Shaping a minibinder against bacterial dihydrofolate reductase

The target is bacterial dihydrofolate reductase, the enzyme that reduces dihydrofolate to tetrahydrofolate. The site centres on a helix and nearby loops, and the binder is a 68-residue minibinder.

Target sequence: MRISLIAAASENNVIGNHGKIPWDIPEDLQHFRTVTLGKPIIMGRKTYESIGHPLPKRQNIVITRQEDFFAEGCEVVSSLEDALRVAGKDHSEEVFVIGGGEIYREALPKADRVYLTRVHATIEGDAYFPEFHPEHWVEVSKERHEGEPAWTYLVYEKRL

Starting binder: QNFTEEEKRAMKKALIMIVAKYAEFEDPEEDEFVDRAIELYAAMRNGDYSPETIAKFNALIDEIEAHQ

The two are predicted to dock like this:
């Protein structure tokens, strides 16, 4: 099973500020849906609460250590290891980690692919996408889009 | 017609809210709303507030209100 991360991050790797996304790129919402549709998605509790509902046509897996947490339509687990086990149960070919910053950091060492929307702005924030080094990752796709800010859809695959 | 910068921002914000609301729900009519909202947002991003673009914006809003 391929483990993929999907994120949108500024030039300085910001993914959020006070629980909000600090840019307006509606095309990226559609991109996210297109890439993840029909596949398991793994997220932290705060990311689930920001979305506010399970995403349709995907197995929604929420990681939290809160014992009384309940999310209708989601599978709730206490660790990334358990989330990956649950995602692999039905022989899925690919699973997506969709945030937040702590979950990305934990998942990156295990990941095979990163779908990154690079937002071409420097932005103040309090949540970050982890740095990953080009010696370990190959850029396999790049698609630039003009906007204010401009953005680029990037795909990286892990090299060995 | 000349729109204020505040009016332009409000129209673009409404389009983002349409995309955010409907992008993840399965309904062919709602998928069409999303596609139209993205096209209109891109046009407005490029400075297009022509009468044709505004008519499409107003039609989208009216159709969404009737859908609800």
């Amino acid at each position: 099973m391929r483990i993929s991360l999907i994120a949108a991050a500024s030039e300085n790797n910001v993914i959020g500020n006070h629980g909000k996304i600090p840019w307006d790129i509606p095309e990226d919402l559609q991109h996210f849906r297109t890439v993840t549709l029909g596949k398991p998605i793994i997220m932290g509790r705060k990311t689930y609460e920001s979305i506010g509902h399970p995403l349709p046509k995907r197995q929604n897996i929420v990681i939290t250590r809160q014992e009384d947490f309940f999310a209708e339509g989601c599978e709730v687990v206490s660790s990334l290891e358990d989330a990956l086990r649950v995602a692999g149960k039905d022989h899925s070919e690919e699973v997506f980690v969709i945030g937040g910053g702590e979950i990305y950091r934990e998942a990156l060492p295990k990941a095979d692919r990163v779908y990154l929307t690079r937002v071409h702005a420097t932005i103040e924030g309090d949540a970050y996408f982890p740095e990953f080094h080009p010696e370990h990752w190959v850029e396999v796709s790049k698609e630039r889009h003009e906007g204010e800010p401009a953005w680029t859809y990037l795909v990286y695959e892990k090299r060995l | 017609q000349n729109f204020t910068e505040e009016e332009k921002r409000a129209m673009k914000k409404a389009l983002i809210m349409i995309v955010a609301k409907y992008a993840e729900f399965e309904d062919p009519e709602e998928d069409e709303f999303v596609d139209r909202a993205i096209e209109l947002y891109a046009a407005m991003r490029n400075g297009d507030y022509s009468p044709e673009t505004i008519a499409k914006f107003n039609a989208l809003i009216d159709e969404i209100e009737a859908h609800q």

The target helix presents P26, E27, L29, Q30 and R33. Around it lie loops carrying D24, L55 to R58 and E146 to E148, and a strand carrying W151. Every structure and every effect on binding here is a computational prediction, not a measurement. Each trial mutates the best design so far, called the parent, and is compared with it.

Trial 1. What does V19->I do in the binder's first helix?

Result: Predicted affinity decreases sharply. V19 rests against target P26 and L29, and with isoleucine the model cannot place the binder reliably. Only one carbon is added, which suggests a snug fit.

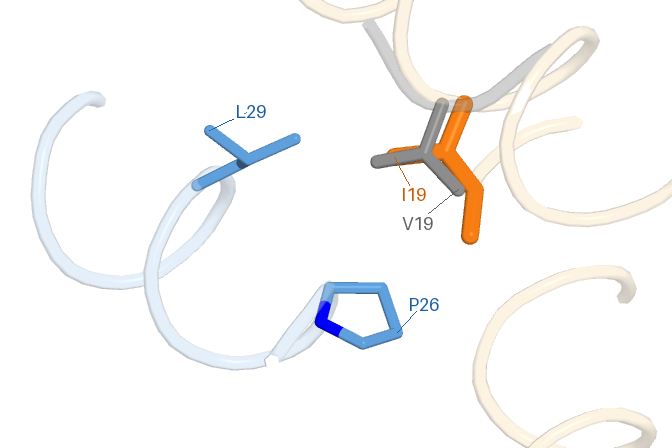
V19->I beside target P26 and L29, with the old side chain gray, the new one orange and the target's residues blue. Dashes in these pictures mark polar contacts in a single prediction; the discussion ignores those that don't recur across predictions.

Trial 2. What about I16->P in the first helix, with I38->L and A42->L in the second?

Result: The variant ranks far worse. In the parent, I16 meets target D24 and P26, I38 meets target E27 and Q30, and A42 only grazes that E27. No dependable complex remains. Proline may disrupt the helix, but the three effects cannot be separated.

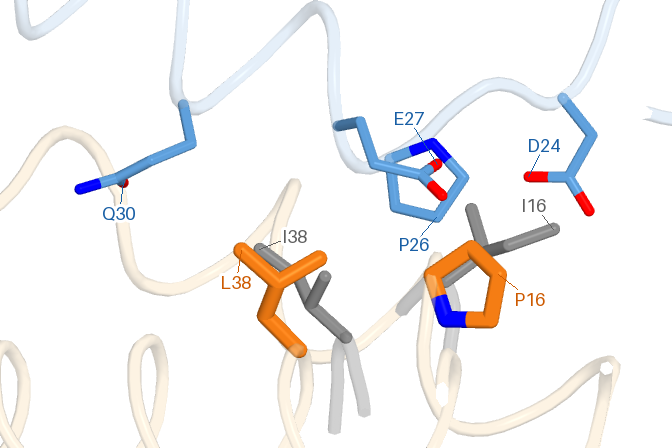
I38->L and I16->P with target D24, P26, E27 and Q30.

Trial 3. How does I38->H fare alone?

Result: It is predicted to be very harmful. Isoleucine lies against target E27 and Q30, probably along their carbon stems. A flat, polar ring may suit that surface poorly, and the binder's placement becomes uncertain.

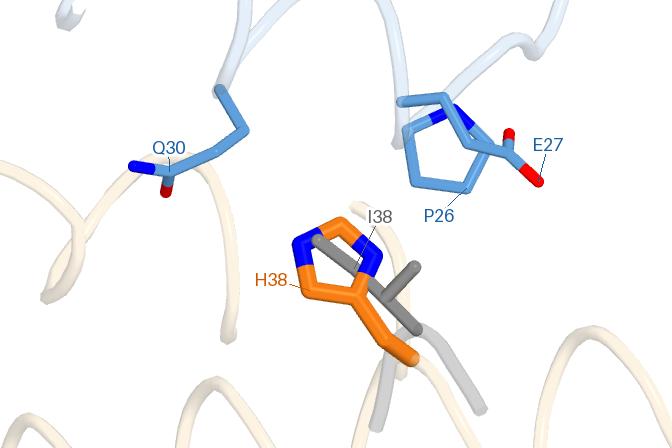
I38->H with target P26, E27 and Q30.

Trial 4. Suppose we combine E26->Q in the binder's loop with Y41->K and R45->V in its second helix?

Result: By the model, binding is much less likely, and no clear arrangement emerges. The mutations remove the charges behind two salt bridges, E26 to target K57 and R45 to target E27, along with the Y41 ring on target P26. Any of these could matter.

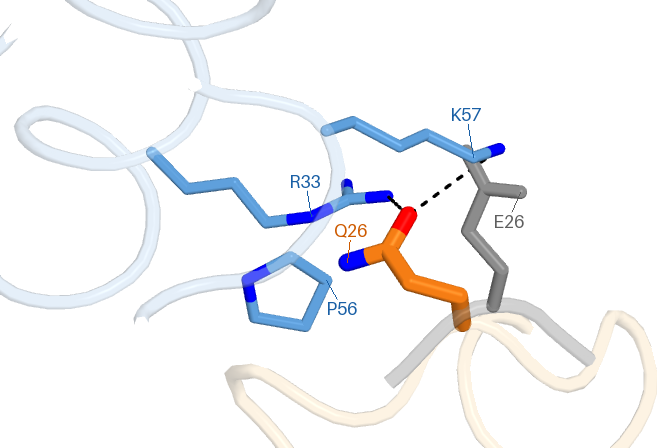
E26->Q with target R33, P56 and K57.

Trial 5. What happens with a small side chain, I38->S?

Result: Predicted affinity falls steeply, and the docking is unresolved. Serine is probably too short and polar to replace isoleucine against target E27 and Q30.

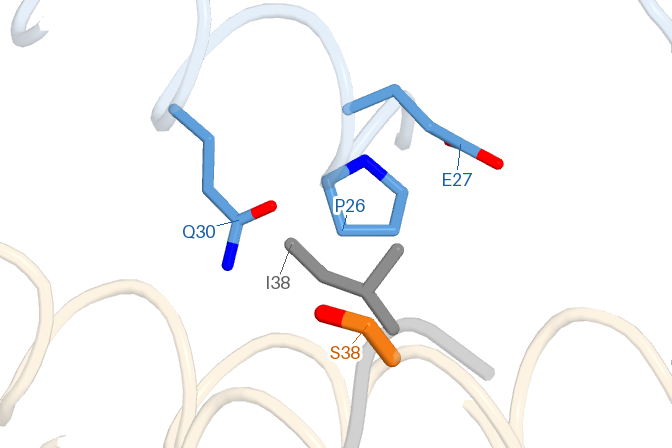
I38->S near target P26, E27 and Q30.

Trial 6. What follows from R45->M?

Result: It is predicted to destabilize the complex greatly. Arginine pairs with target E27 and leans on target G147 and W151, whereas methionine yields no trustworthy binding geometry. Length without charge seems insufficient.

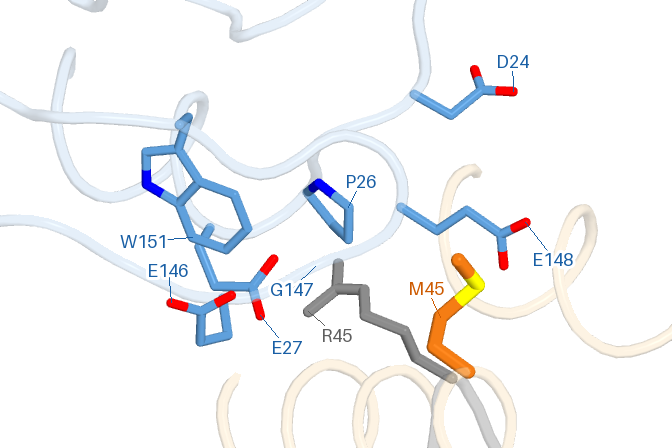
R45->M with target E27, G147, W151 and their neighbours.

Trial 7. And if the loop acid is shortened, E26->D?

Result: The mutation is predicted to be harmless, ranking about the same, so the parent stays. Aspartate still touches target K57, but its salt bridge moves to target R33. One charge pair may compensate for the other.

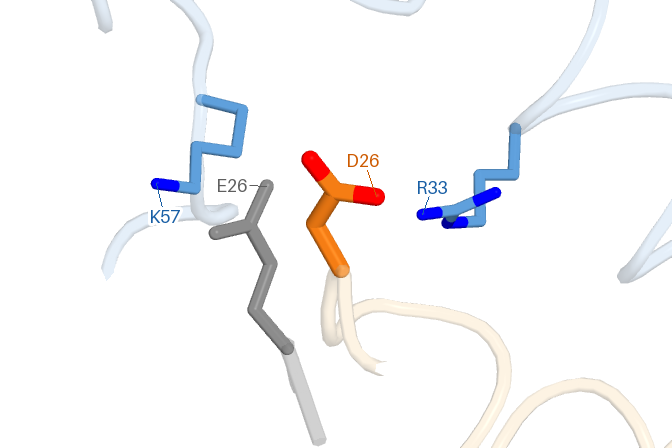
E26->D with target R33 and K57.

Trial 8. How does the first helix take V19->Q?

Result: The design ranks far worse and has no reliable placement. Target P26 and L29 offer hydrocarbon side chains, plausibly better partners for compact valine than for a longer, polar amide.

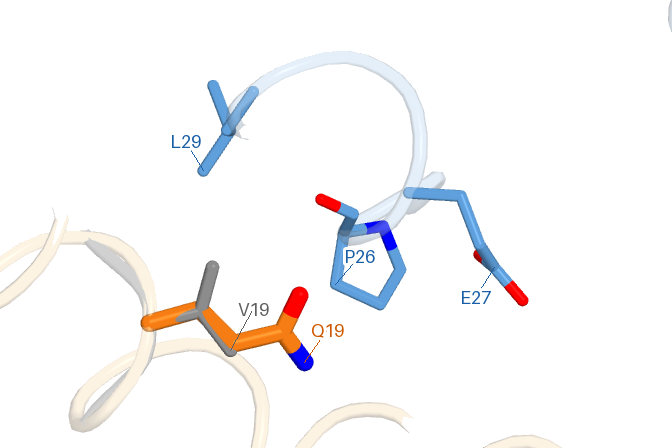
V19->Q overlaid on the parent's pose, with target P26, E27 and L29.

Trial 9. What of a flexible hydrophobic residue, I38->M?

Result: Predicted affinity drops heavily. The model no longer settles on a complex, so greasiness alone seems inadequate beside target E27 and Q30. Isoleucine's branched shape may matter too.

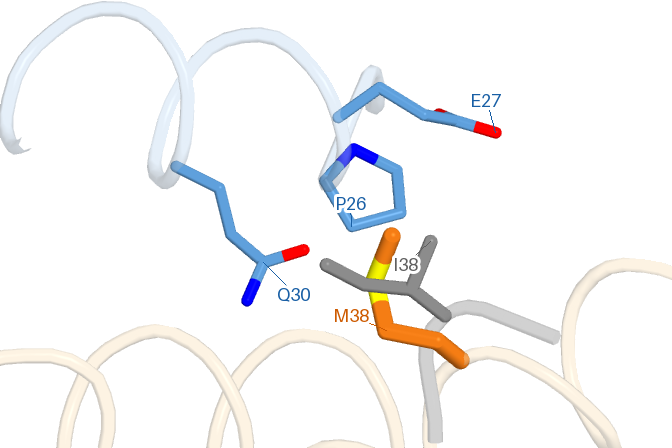
I38->M beside target P26, E27 and Q30.

Trial 10. What does an aromatic ring do in the first helix, I16->Y?

Result: Predicted affinity increases, and this becomes the parent. Tyrosine keeps the contacts with target D24 and P26 and extends to target I25 and L29, while binder K13 gains a salt bridge to that D24. The broad ring probably covers this largely nonpolar patch more fully.

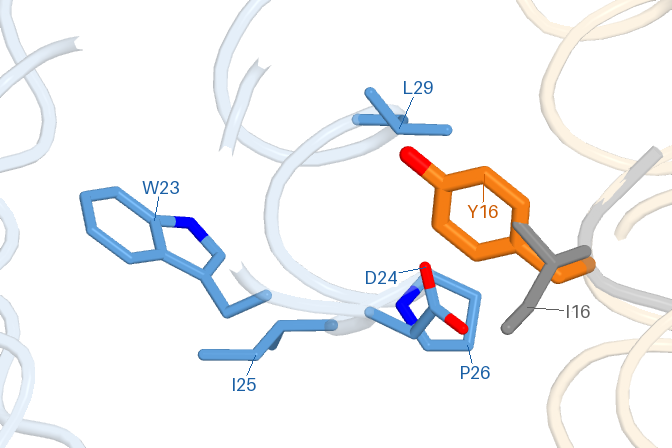
I16->Y with target W23, D24, I25, P26 and L29.

Trial 11. With Y16 in place, how does I38->T compare?

Result: It ranks worse. Isoleucine in this parent touches target P26, E27 and Q30. Threonine keeps the E27 contact and hydrogen-bonds to Q30, which binder V34 now also touches. These gains apparently do not repay the lost nonpolar packing.

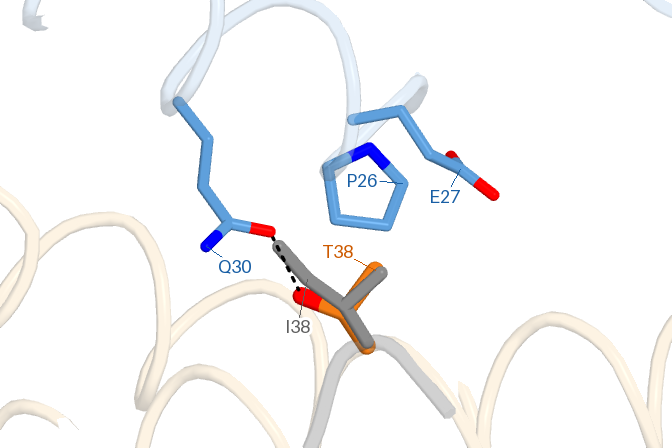
I38->T with target P26, E27 and Q30.

Trial 12. What if A23->F, at the end of the first helix, joins I38->Y and Y41->K?

Result: The combination is predicted to be very harmful. In the parent, the A23 backbone hydrogen-bonds to target R33, and I38 and Y41 both meet target P26. The variant cannot be positioned with confidence. Two new rings may crowd the interface, but no single mutation can be blamed.

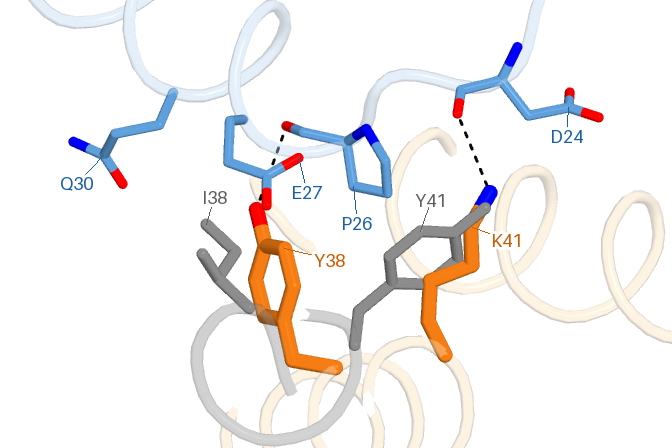
I38->Y and Y41->K with target D24, P26, E27 and Q30.

Trial 13. How does V19->I behave in the parent carrying Y16?

Result: It again ranks far worse. This time isoleucine is modelled against target P26 and L29, just like valine, but binder K13 loses its salt bridge to target D24. The extra bulk may nudge the helix, though the local contacts do not explain so large a penalty.

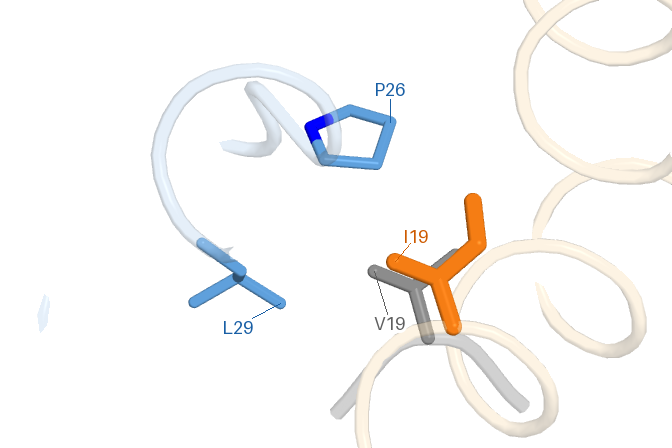
V19->I with target P26 and L29.

Trial 14. What comes of R45->F?

Result: Binding becomes much less likely, by the model. The ring lies along target E146, G147 and E148, giving up the target's E27 salt bridge and W151 contact, while binder K13 adds packing against target D24. As with methionine, the missing charge is a likely cause.

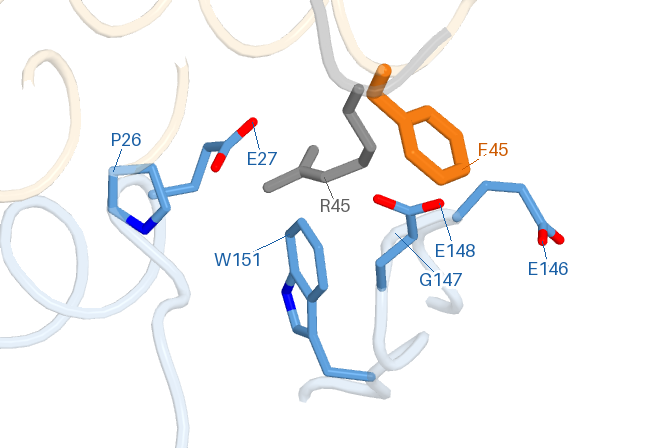
R45->F with target E27, E146, G147, E148 and W151.

Trial 15. Where does A23->V lead?

Result: It is predicted to stabilize the complex and is carried forward. Valine retains the backbone hydrogen bond to target R33 and adds packing against target L29, Q30 and R33, presumably filling space that alanine leaves empty. Binder F25 also comes to rest on target P56.

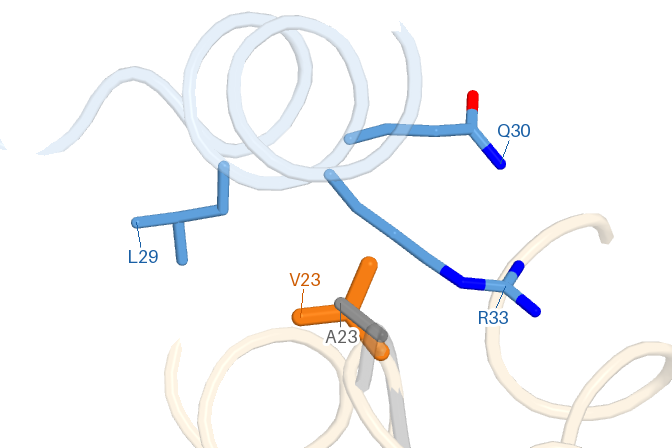
A23->V with target L29, Q30 and R33.

Trial 16. How do the loop mutations E24->G and F25->D fare with I38->E?

Result: Predicted affinity decreases greatly. Glycine loses E24's salt bridge to target R58, aspartate loses F25's contact with target P56, and E38 only brushes target P26 and Q30. Binder V23 also loses its hydrogen bond, although K13 gains packing on target D24. The cost may be spread across all three mutations.

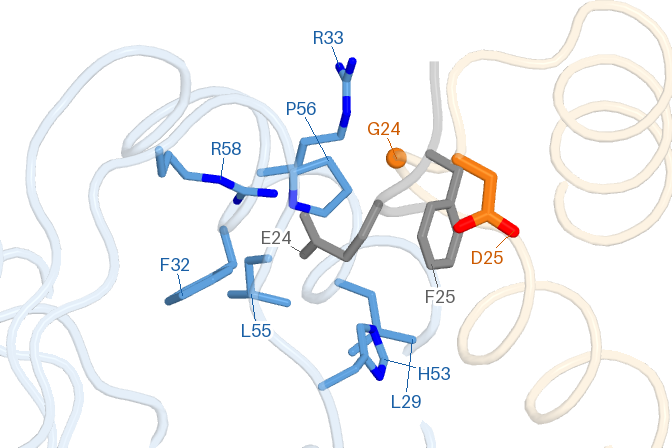
E24->G and F25->D with target R33, L55, P56, R58 and their neighbours.

Trial 17. What about F25->A together with D31->Q and E39->A in the second helix?

Result: The set is predicted to be helpful and gives the new parent. The binder surrenders F25's packing on target P56 and D31's salt bridge to target R33, while its position 39 makes no lasting contact before or after. Binder E24 now pairs with R33, perhaps because a competing acid is gone, but no mutation can be credited alone.

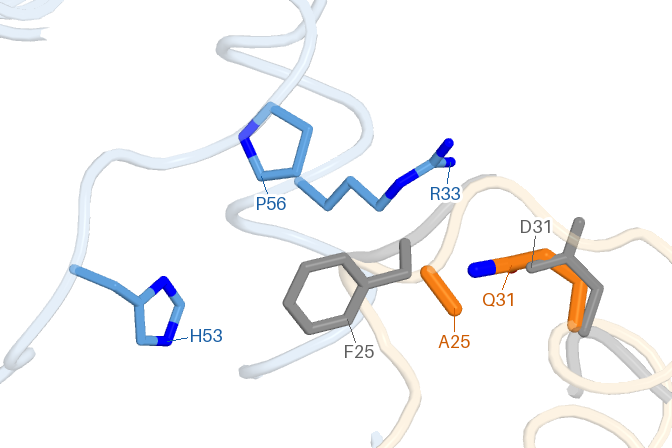
F25->A and D31->Q with target R33, H53 and P56.

Trial 18. What does the loop mutation E24->I do?

Result: It ranks worse. Glutamate bridges target R33 and R58 and lies against target L55 and P56. Isoleucine touches only target H53 and P56, suggesting that packing cannot replace an acid between two arginines.

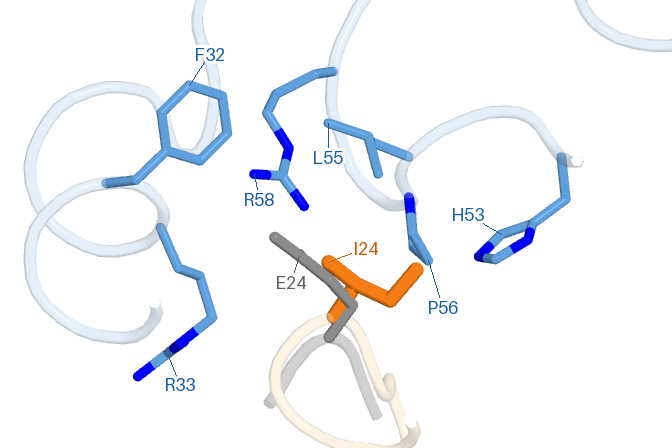
E24->I with target R33, H53, L55, P56 and R58.

Trial 19. How do E24->Q, Y41->E and R45->K act together?

Result: Predicted affinity decreases. Q24 trades the salt bridges for a hydrogen bond to target R58. E41 still touches target P26, but loses tyrosine's hydrogen bond to the target D24 backbone and brings a like charge near target E27. K45 keeps the E27 salt bridge but not the contacts with target G147 and W151. Each could contribute.

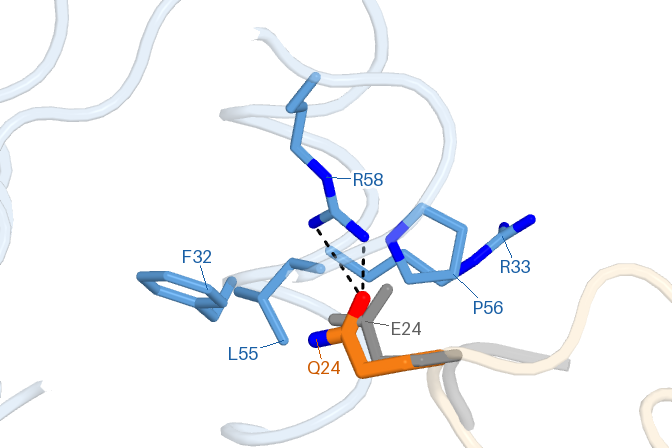
E24->Q with target F32, R33, L55, P56 and R58.

The best design comes from trial 17. It carries I16->Y, A23->V, F25->A, D31->Q and E39->A, ranks far better than the start, and has a confidently predicted interface.

Final binder: QNFTEEEKRAMKKALYMIVAKYVEAEDPEEQEFVDRAIALYAAMRNGDYSPETIAKFNALIDEIEAHQ

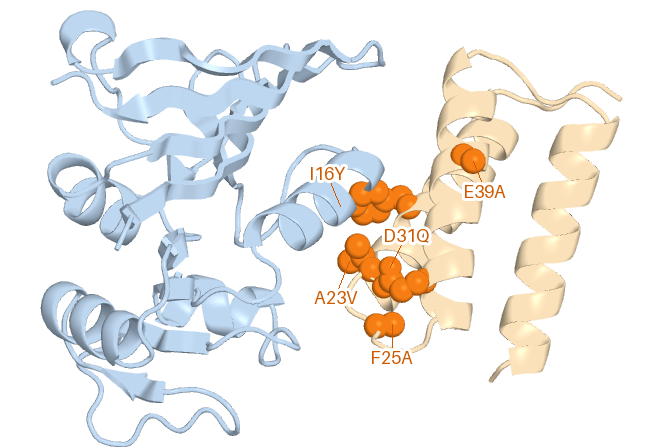
The final complex, with the target pale blue, the binder pale orange and side chains that differ from the start as orange spheres.

So what does this target want? Around its P26, L29 and Q30, the predictions favor closely fitted packing: a broad ring at binder position 16, valines at 19 and 23, and isoleucine at 38. In the model, binder Y41 also covers target P26, and binder D35 hydrogen-bonds to target Q30.

Around that core, the predictions favor complementary charges: glutamate at binder position 24 for target R33 and R58, and arginine at 45 for target E27 and W151. Binder K13 pairs with target D24, though it is never varied, and binder position 26 accepts either acid. The predictions argue against enlarging the binder's V19, replacing its I38 with polar or unbranched residues, and swapping its charges at 24 or 45 for hydrophobic side chains.